User: The target is a DNA repair protein from Pseudomonadota, possibly just one domain of it.

Target sequence: MNNVIEINGEKAVIAFDPEIQMLRGEFVGLNGGADFYAESVHALIEEGSKSLTVYLEMCREKGIEPRRKFSGRFNVRLDPDDHAAAVIAAAAAGKSLNEWIVRAIREAAE

Starting nanobody, numbered sequentially along the chain: QVQLQESGGGLVQTGGSLRLSCKASGRTFSDYYVAWSRQAPGKQREFVASISDIDGPTYYSGSVKGRFTVSRDNAKETVYLQMNDLKPEDSAVYYCAALAYVVSGFRYGYSRYWGRGTQVTVSS

Backbone model:
């Protein structure tokens, strides 16, 4: 993933917003969120740092956990053909479907 | 809470001029990055011009540079788009957008707000 950056220890996804000609960022993995915008990468990091600081201070003041927790369990909805293809690929690799999917996710996210 | 409204559109002949206005309600407008964008039928919305917050610069797409001027009147809380030497290719719905800092529940940071748009039609 080439559009993920880290700001003060938190990951953010960035993209170009062509409709208003700005760079846009959004933190991932927080219980709240905000977009931050700037005209350059350097300024975007500064705006993200400010937004994060305000968010974390609010969380501390209200006694709120700022970060999402992930159980490692979730459900997916697949096209039946994709589901069948995954079952076949896992079997051919000598893996359970779960094990095969875990590896596929790791490789895609790296 | 920010609500935007464009005005000033209409029908104009090639070579003519129009001035669009963008006003916001609910919060002061003087500190916002404001962009003008436009959308012609069957096309994607495209950037036209922008004016940054306090003392910030203006920017223009290549297709409008030299013909359009964006400006801000802080006393009236209004951003203008002066469009000169209009061409049929400039026909579109023109939208203003503003980036406003928002604190609402657990949302912090800038959010993008669009107006409803105003139609500009340039006849041959």
């Amino acid at each position: 993933m080439n559009n993920v950056i880290e700001i003060n220890g938190e990951k953010a996804v960035i993209a170009f917003d062509p409709e208003i000609q700005m760079l846009r960022g959004e933190f991932v993995g927080l219980n709240g969120g905000a977009d931050f915008y700037a005209e350059s990468v350097h300024a975007l990091i500064e705006e993200g740092s400010k937004s994060l600081t305000v968010y974390l201070e609010m969380c501390r003041e209200k006694g709120i956990e700022p970060r999402r927790k992930f159980s490692g369990r979730f459900n997916v909805r697949l096209d039946p053909d994709d589901h069948a293809a995954a079952v076949i690929a896992a079997a051919a690799a000598g893996k359970s479907l779960n094990e095969w999917i875990v590896r596929a996710i790791r490789e895609a996210a790296e | 809470q920010v609500q935007l409204q464009e005005s000033g559109g209409g029908l104009v002949q090639t070579g003519g001029s129009l001035r669009l206005s963008c006003k916001a309600s609910g919060r002061t407008f003087s500190d916002y990055y404001v962009a003008w964008s436009r959308q012609a039928p069957g096309k994607q919305r495209e950037f036209v011009a922008s004016i940054s917050d306090i003392d910030g610069p203006t920017y223009y797409s290549g297709s409008v540079k030299g013909r359009f001027t964006v400006s801000r009147d802080n006393a009236k809380e209004t951003v203008y788009l002066q469009m000169n030497d209009l061409k049929p290719e400039d026909s579109a719905v023109y939208y203003c957008a503003a980036l406003a800092y928002v604190v609402s529940g657990f949302r912090y940071g800038y959010s993008r707000y669009w107006g409803r748009g105003t139609q500009v039609t340039v006849s041959s």

All structures and binding effects here are computed rather than measured, so they may be mistaken.

The first trial changes the binder's arginine 112 to tyrosine. In CDR3, Arg112 forms salt bridges with the target's Asp17 and Glu19 and rests against its Ile20. What happens?

Reply: The variant is a poorer predicted binder, and it has no reliable docked position. Tyrosine is neutral, so losing the charge pairing with the target's acidic side chains is the likely cost.

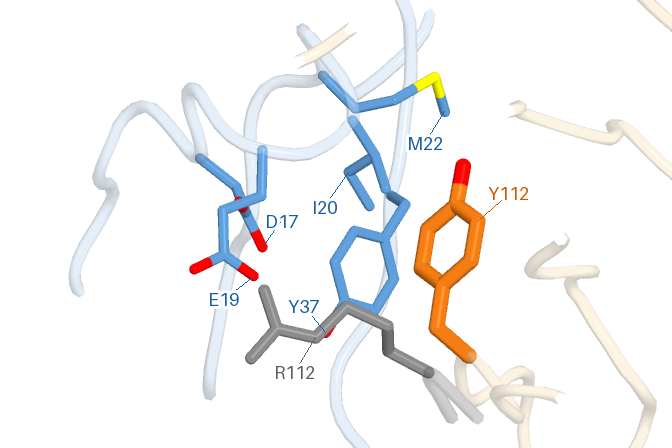
Arginine 112 to tyrosine near target Asp17, Glu19 and Ile20, with the old side chain gray, the new one orange and target residues blue. Here and below, any dashes link polar atoms that lie close in one sampled model; the text goes by what most predictions agree on, which may be fewer bonds.

User: In the binder's CDR1, Tyr33 hydrogen-bonds to the backbone of target Ile20 and packs against Met22. What about tyrosine 33 to isoleucine?

Reply: The calculation disfavors it and leaves the binding mode uncertain. Isoleucine is hydrophobic but shorter and has no hydroxyl, so it probably cannot replace tyrosine's combination of packing and hydrogen bonding.

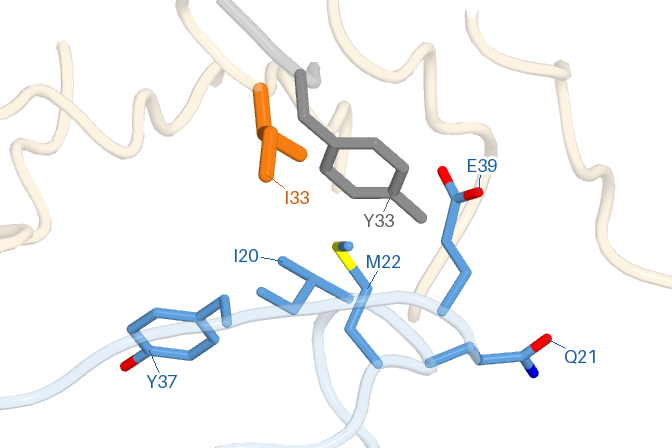
Tyrosine 33 to isoleucine, with target Ile20, Met22 and Glu39.

User: Leu99 in CDR3 lies against the target's Ile20, Met22 and Tyr37. How does leucine 99 to glycine fare?

Reply: It gives a poorer predicted binder, with no dependable placement. Removing the side chain presumably leaves a hollow in this hydrophobic cluster and loosens the loop.

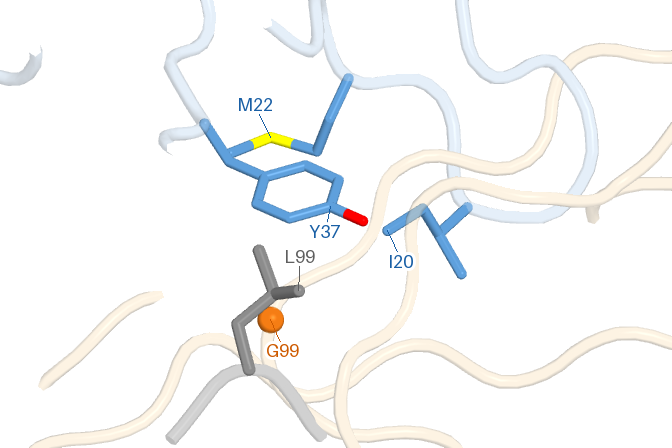
Leucine 99 to glycine, overlaid on the earlier pose, with target Ile20, Met22 and Tyr37.

User: Further along CDR3, Gly105 only grazes target Met58. What does glycine 105 to alanine do?

Reply: The calculation rates it about level with the running best, which remains the starting design. Ala105 makes no consistent contact with the target, and binder Phe106 loses its packing on target Ile64. The added methyl group seems to have little to engage.

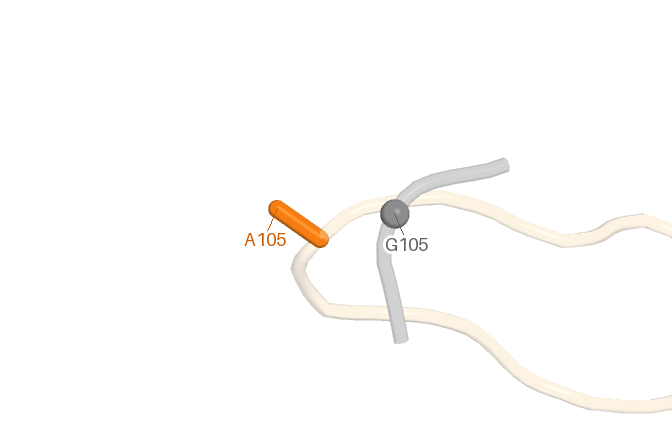
Glycine 105 to alanine, with no target residue close enough to draw.

User: Returning to binder Leu99 and its contacts with target Ile20, Met22 and Tyr37, what about leucine 99 to alanine?

Reply: This replacement is disfavored, and no clear pose emerges. A methyl group is probably too short to fill the space that leucine occupies.

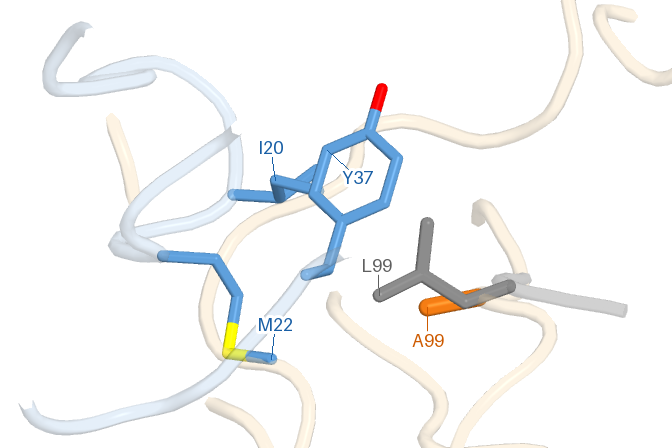
Leucine 99 to alanine, overlaid on the earlier pose, with target Ile20, Met22 and Tyr37.

User: And the binder's arginine 112 to glutamate, where arginine pairs with target Asp17 and Glu19?

Reply: The result is a poorer predicted binder whose position on the target is unresolved. Reversing the charge would put a carboxylate beside an already acidic patch, likely turning attraction into repulsion.

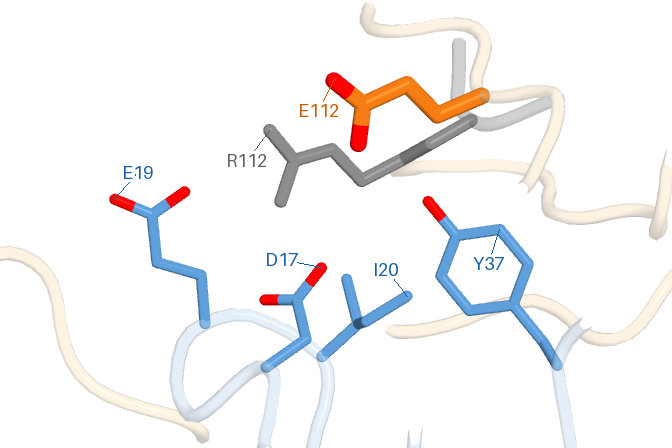
Arginine 112 to glutamate, overlaid on the earlier pose, with target Asp17, Glu19 and Ile20.

User: Next is the binder's leucine 99 to tyrosine, again against target Ile20, Met22 and Tyr37. How does it compare?

Reply: The calculation disfavors it and cannot place it with confidence. Since smaller residues also do worse, the site may need a particular size and shape, which a rigid ring with a polar tip does not match.

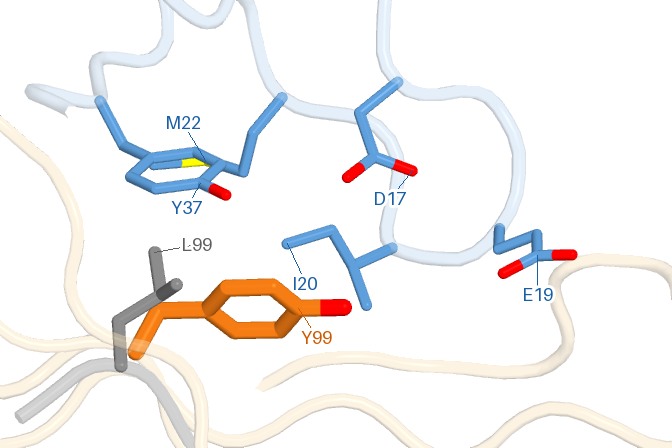
Leucine 99 to tyrosine, overlaid on the earlier pose, with target Ile20, Met22 and Tyr37.

User: What about the binder's arginine 112 to lysine, at the contact with target Asp17, Glu19 and Ile20?

Reply: This is a better predicted binder and becomes the running best. Lys112 keeps the salt bridges to Asp17 and Glu19 and the packing on Ile20, supporting the idea that positive charge matters here. The contacts do not explain its advantage over arginine.

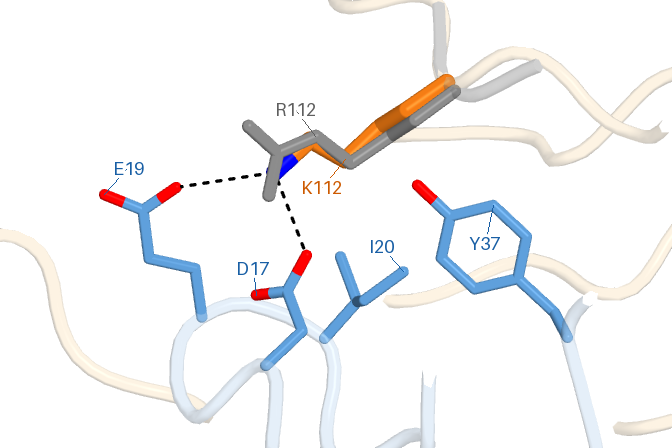
Arginine 112 to lysine, with target Asp17, Glu19 and Ile20.

User: With Lys112 carried forward, the binder's leucine 99 to tryptophan revisits the cluster of target Ile20, Met22 and Tyr37. What is the outcome?

Reply: It is a far poorer predicted binder, without a trustworthy pose. The bulky indole probably cannot fit where leucine does, so hydrophobicity alone appears insufficient.

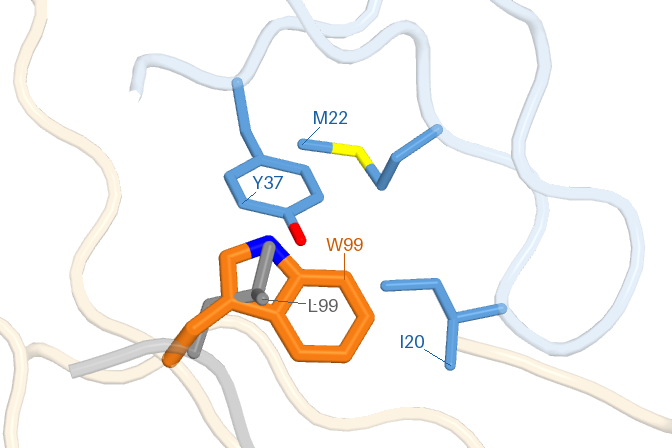
Leucine 99 to tryptophan, overlaid on the earlier pose, with target Ile20, Met22 and Tyr37.

User: The binder's Ala35, in CDR1, also touches target Ile20. How does alanine 35 to phenylalanine do?

Reply: It is disfavored by the calculation, and the docking becomes uncertain. Alanine already reaches Ile20, so a phenyl ring likely crowds the space that this target side chain needs.

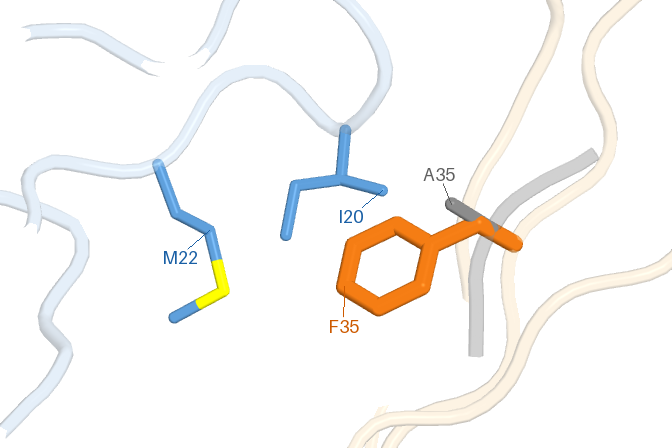
Alanine 35 to phenylalanine, with target Ile20 and Met22.

User: Binder Lys112 now pairs with target Asp17 and Glu19 and leans on Ile20. What follows from lysine 112 to leucine?

Reply: A poorer predicted binder results, with no settled pose. Leucine might pack against Ile20, but it cannot form salt bridges. Of the residues tried here, only the positively charged ones give a well-defined complex.

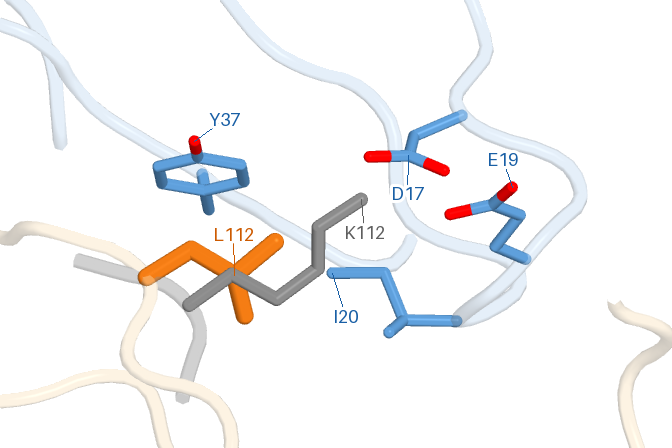
Lysine 112 to leucine, with target Asp17, Glu19 and Ile20.

User: Tyr108 in CDR3 makes a backbone-to-backbone hydrogen bond with target Gly33 and lies on the helix residues Val54, Tyr55 and Met58. What about tyrosine 108 to lysine?

Reply: The calculation disfavors it. Lys108 retains only the Val54 contact, although binder Phe106 gains packing on target Met58. A slim, charged side chain probably covers this hydrophobic face less well than a ring, which may also unsettle the backbone pairing.

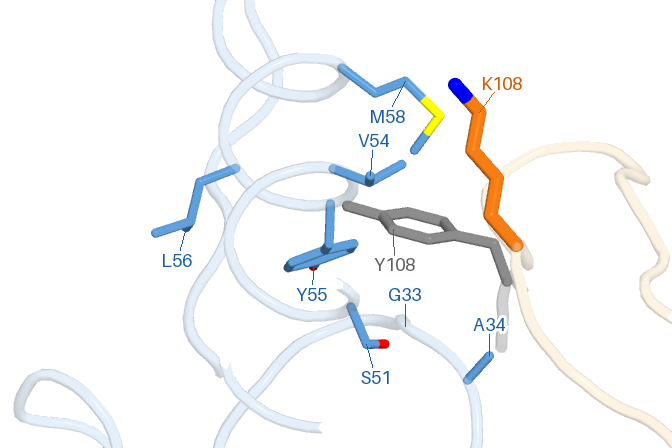
Tyrosine 108 to lysine, with target Gly33, Val54, Tyr55 and Met58.

User: The neighboring binder residue, Gly109, only brushes target Asp35 and Ser51. How does glycine 109 to threonine fare?

Reply: It is favored and joins Lys112 in the running best. Thr109 packs against the target's strand at Ala34 and Asp35. Elsewhere, the backbone of binder Gly105 gains a hydrogen bond to target Lys62, and binder Arg107 gains a salt bridge to target Glu26 and packing on Gly33.

There are losses too: the hydrogen bond from binder Tyr59 to target Glu39, the packing of binder Tyr108 on target Tyr55, and the backbone pairing of binder Tyr110 with target Asp35. Threonine suits extended backbones and may steady the loop while filling a gap, but so many contacts shift that the cause is uncertain.

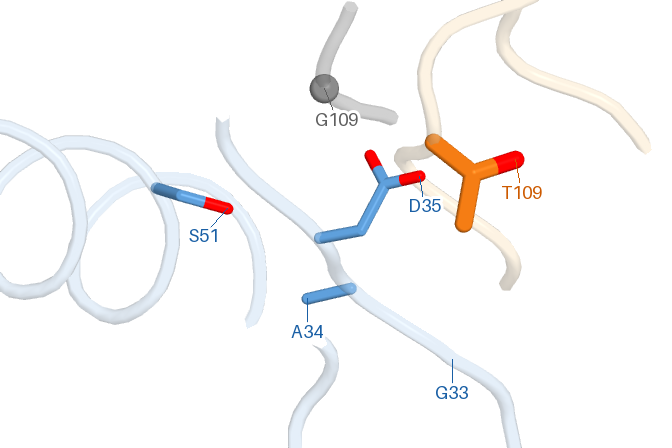
Glycine 109 to threonine, with target Ala34, Asp35 and Ser51.

User: In CDR2, Pro57 makes only glancing contact with target Glu39. What does proline 57 to arginine do?

Reply: It makes a poorer predicted binder. Arg57 forms no lasting contact with the target, while binder Asp53 ends up close to target Glu39, a like charge. Losing proline's rigidity may let the loop shift into this unfavorable arrangement.

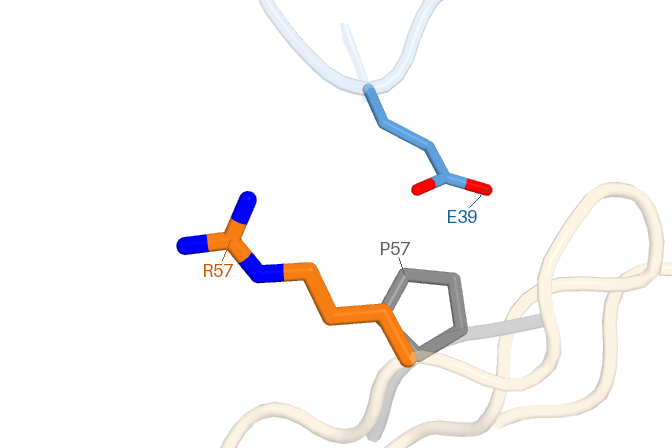
Proline 57 to arginine, with target Glu39.

User: In the running best, Phe106 of CDR3 rests on target Asn31, Gly32 and Ile64. What about phenylalanine 106 to leucine?

Reply: The calculation favors it, so it is carried forward. Leu106 makes a backbone-to-backbone hydrogen bond with target Gly33 and packs on Cys59, Lys62 and Ile64. Binder Val103 and Tyr108 gain contact with target Met58, while binder Gly105 loses its bond to Lys62. The smaller, branched side chain seems to nestle better against the end of the helix.

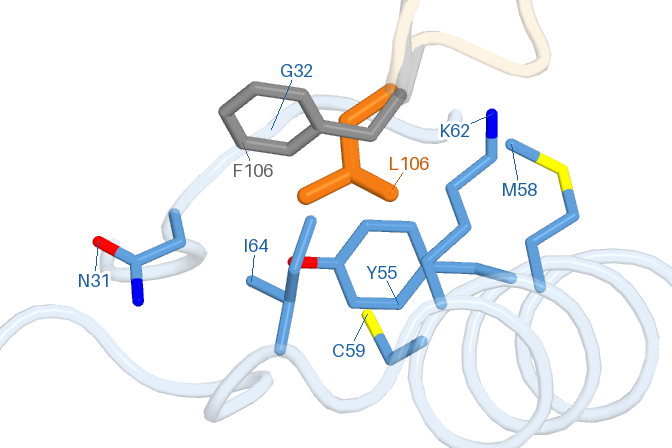
Phenylalanine 106 to leucine, with target Asn31, Gly32, Cys59, Lys62 and Ile64.

User: Tyr101 in CDR3 now hydrogen-bonds to target Ser51 and to the backbone of target Asp35. How does tyrosine 101 to arginine compare?

Reply: The variant is a better predicted binder and takes over as the running best. Arg101 keeps the bond to Asp35's backbone and adds a salt bridge to its side chain. The Ser51 bond goes, as does binder Arg107's packing on target Gly33, but the new charge pairing probably outweighs them.

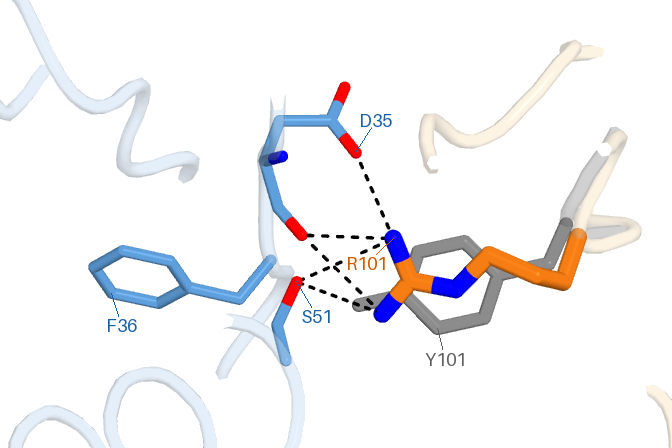
Tyrosine 101 to arginine, with target Asp35, Phe36 and Ser51.

User: Binder Tyr108 now pairs its backbone with target Gly33 and Asp35 and packs on Ser51, Val54 and Met58. What happens with tyrosine 108 to leucine?

Reply: This replacement is disfavored. Leu108 preserves the backbone pairing and touches target Ala34, Val54 and Tyr55, but leaves Ser51 and Met58. Binder Arg101 loses its hold on target Asp35, and binder Leu106 loses target Cys59. Since lysine also does worse, the broad ring may both cover the helix and position its neighbors.

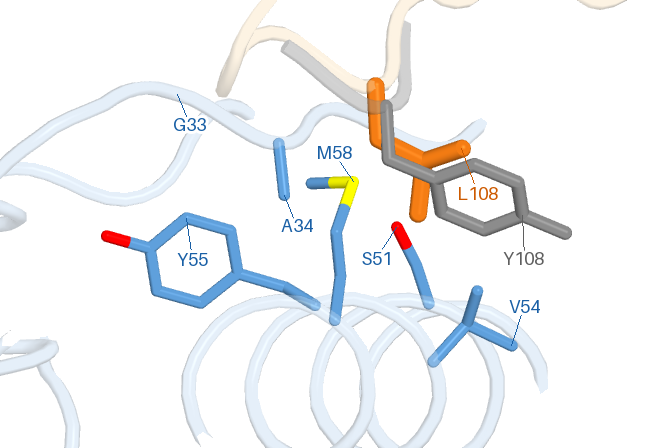
Tyrosine 108 to leucine, with target Gly33, Ala34, Ser51, Val54, Tyr55 and Met58.

User: Binder Gly105 sits just within reach of target Met58 and Lys62. What about glycine 105 to aspartate?

Reply: Predicted binding is essentially unchanged, so the running best keeps glycine. Asp105 only skims Lys62, forming no salt bridge. Binder Leu99 gains packing on target Met22, while binder Arg107 loses its salt bridge to target Glu26. As with alanine, the side chain seems too peripheral to matter much.

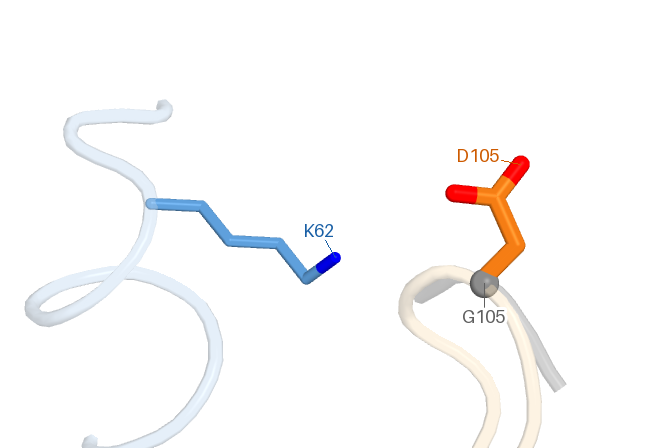
Glycine 105 to aspartate, with target Lys62.

User: Which design is best overall, and what does this target want from a binder?

Reply: The best design carries arginine 112 to lysine, glycine 109 to threonine, phenylalanine 106 to leucine and tyrosine 101 to arginine. It is a far better predicted binder than the start, with a confidently modelled interface.

Final sequence: QVQLQESGGGLVQTGGSLRLSCKASGRTFSDYYVAWSRQAPGKQREFVASISDIDGPTYYSGSVKGRFTVSRDNAKETVYLQMNDLKPEDSAVYYCAALARVVSGLRYTYSKYWGRGTQVTVSS

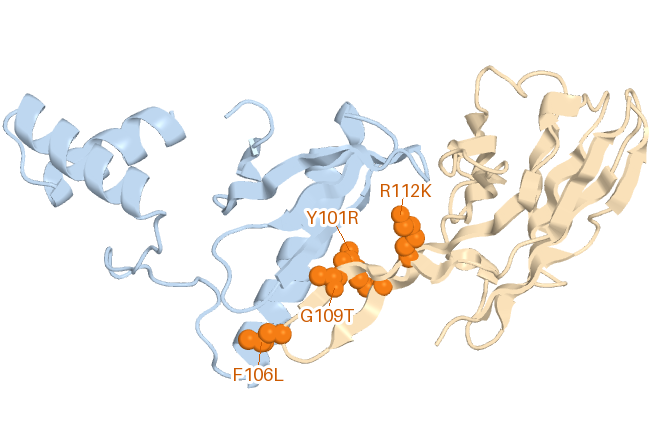
The whole final complex, with the target pale blue, the binder pale orange and the side chains that differ from the start as orange spheres.

The predictions favor a close fit around target Ile20, with leucine at binder position 99, a small alanine at 35 and a hydrogen-bonding tyrosine at 33. Framework residues Phe47 and Trp114 also pack there, though they go untested. Positive charge is favored beside the target's acids: binder Lys112 for Asp17 and Glu19, and binder Arg101 for Asp35.

The other anchor is CDR3's backbone pairing with target Gly33 and Asp35. There the calculation prefers threonine at binder position 109 against the strand, and tyrosine at 108 and leucine at 106 against the helix. Position 105 tolerates alanine or aspartate without gain.

The predictions argue against neutral or acidic residues at binder position 112, tiny or aromatic ones at 99, bulk at 35, giving up the tyrosines at 33 and 108, and exchanging Pro57 for arginine.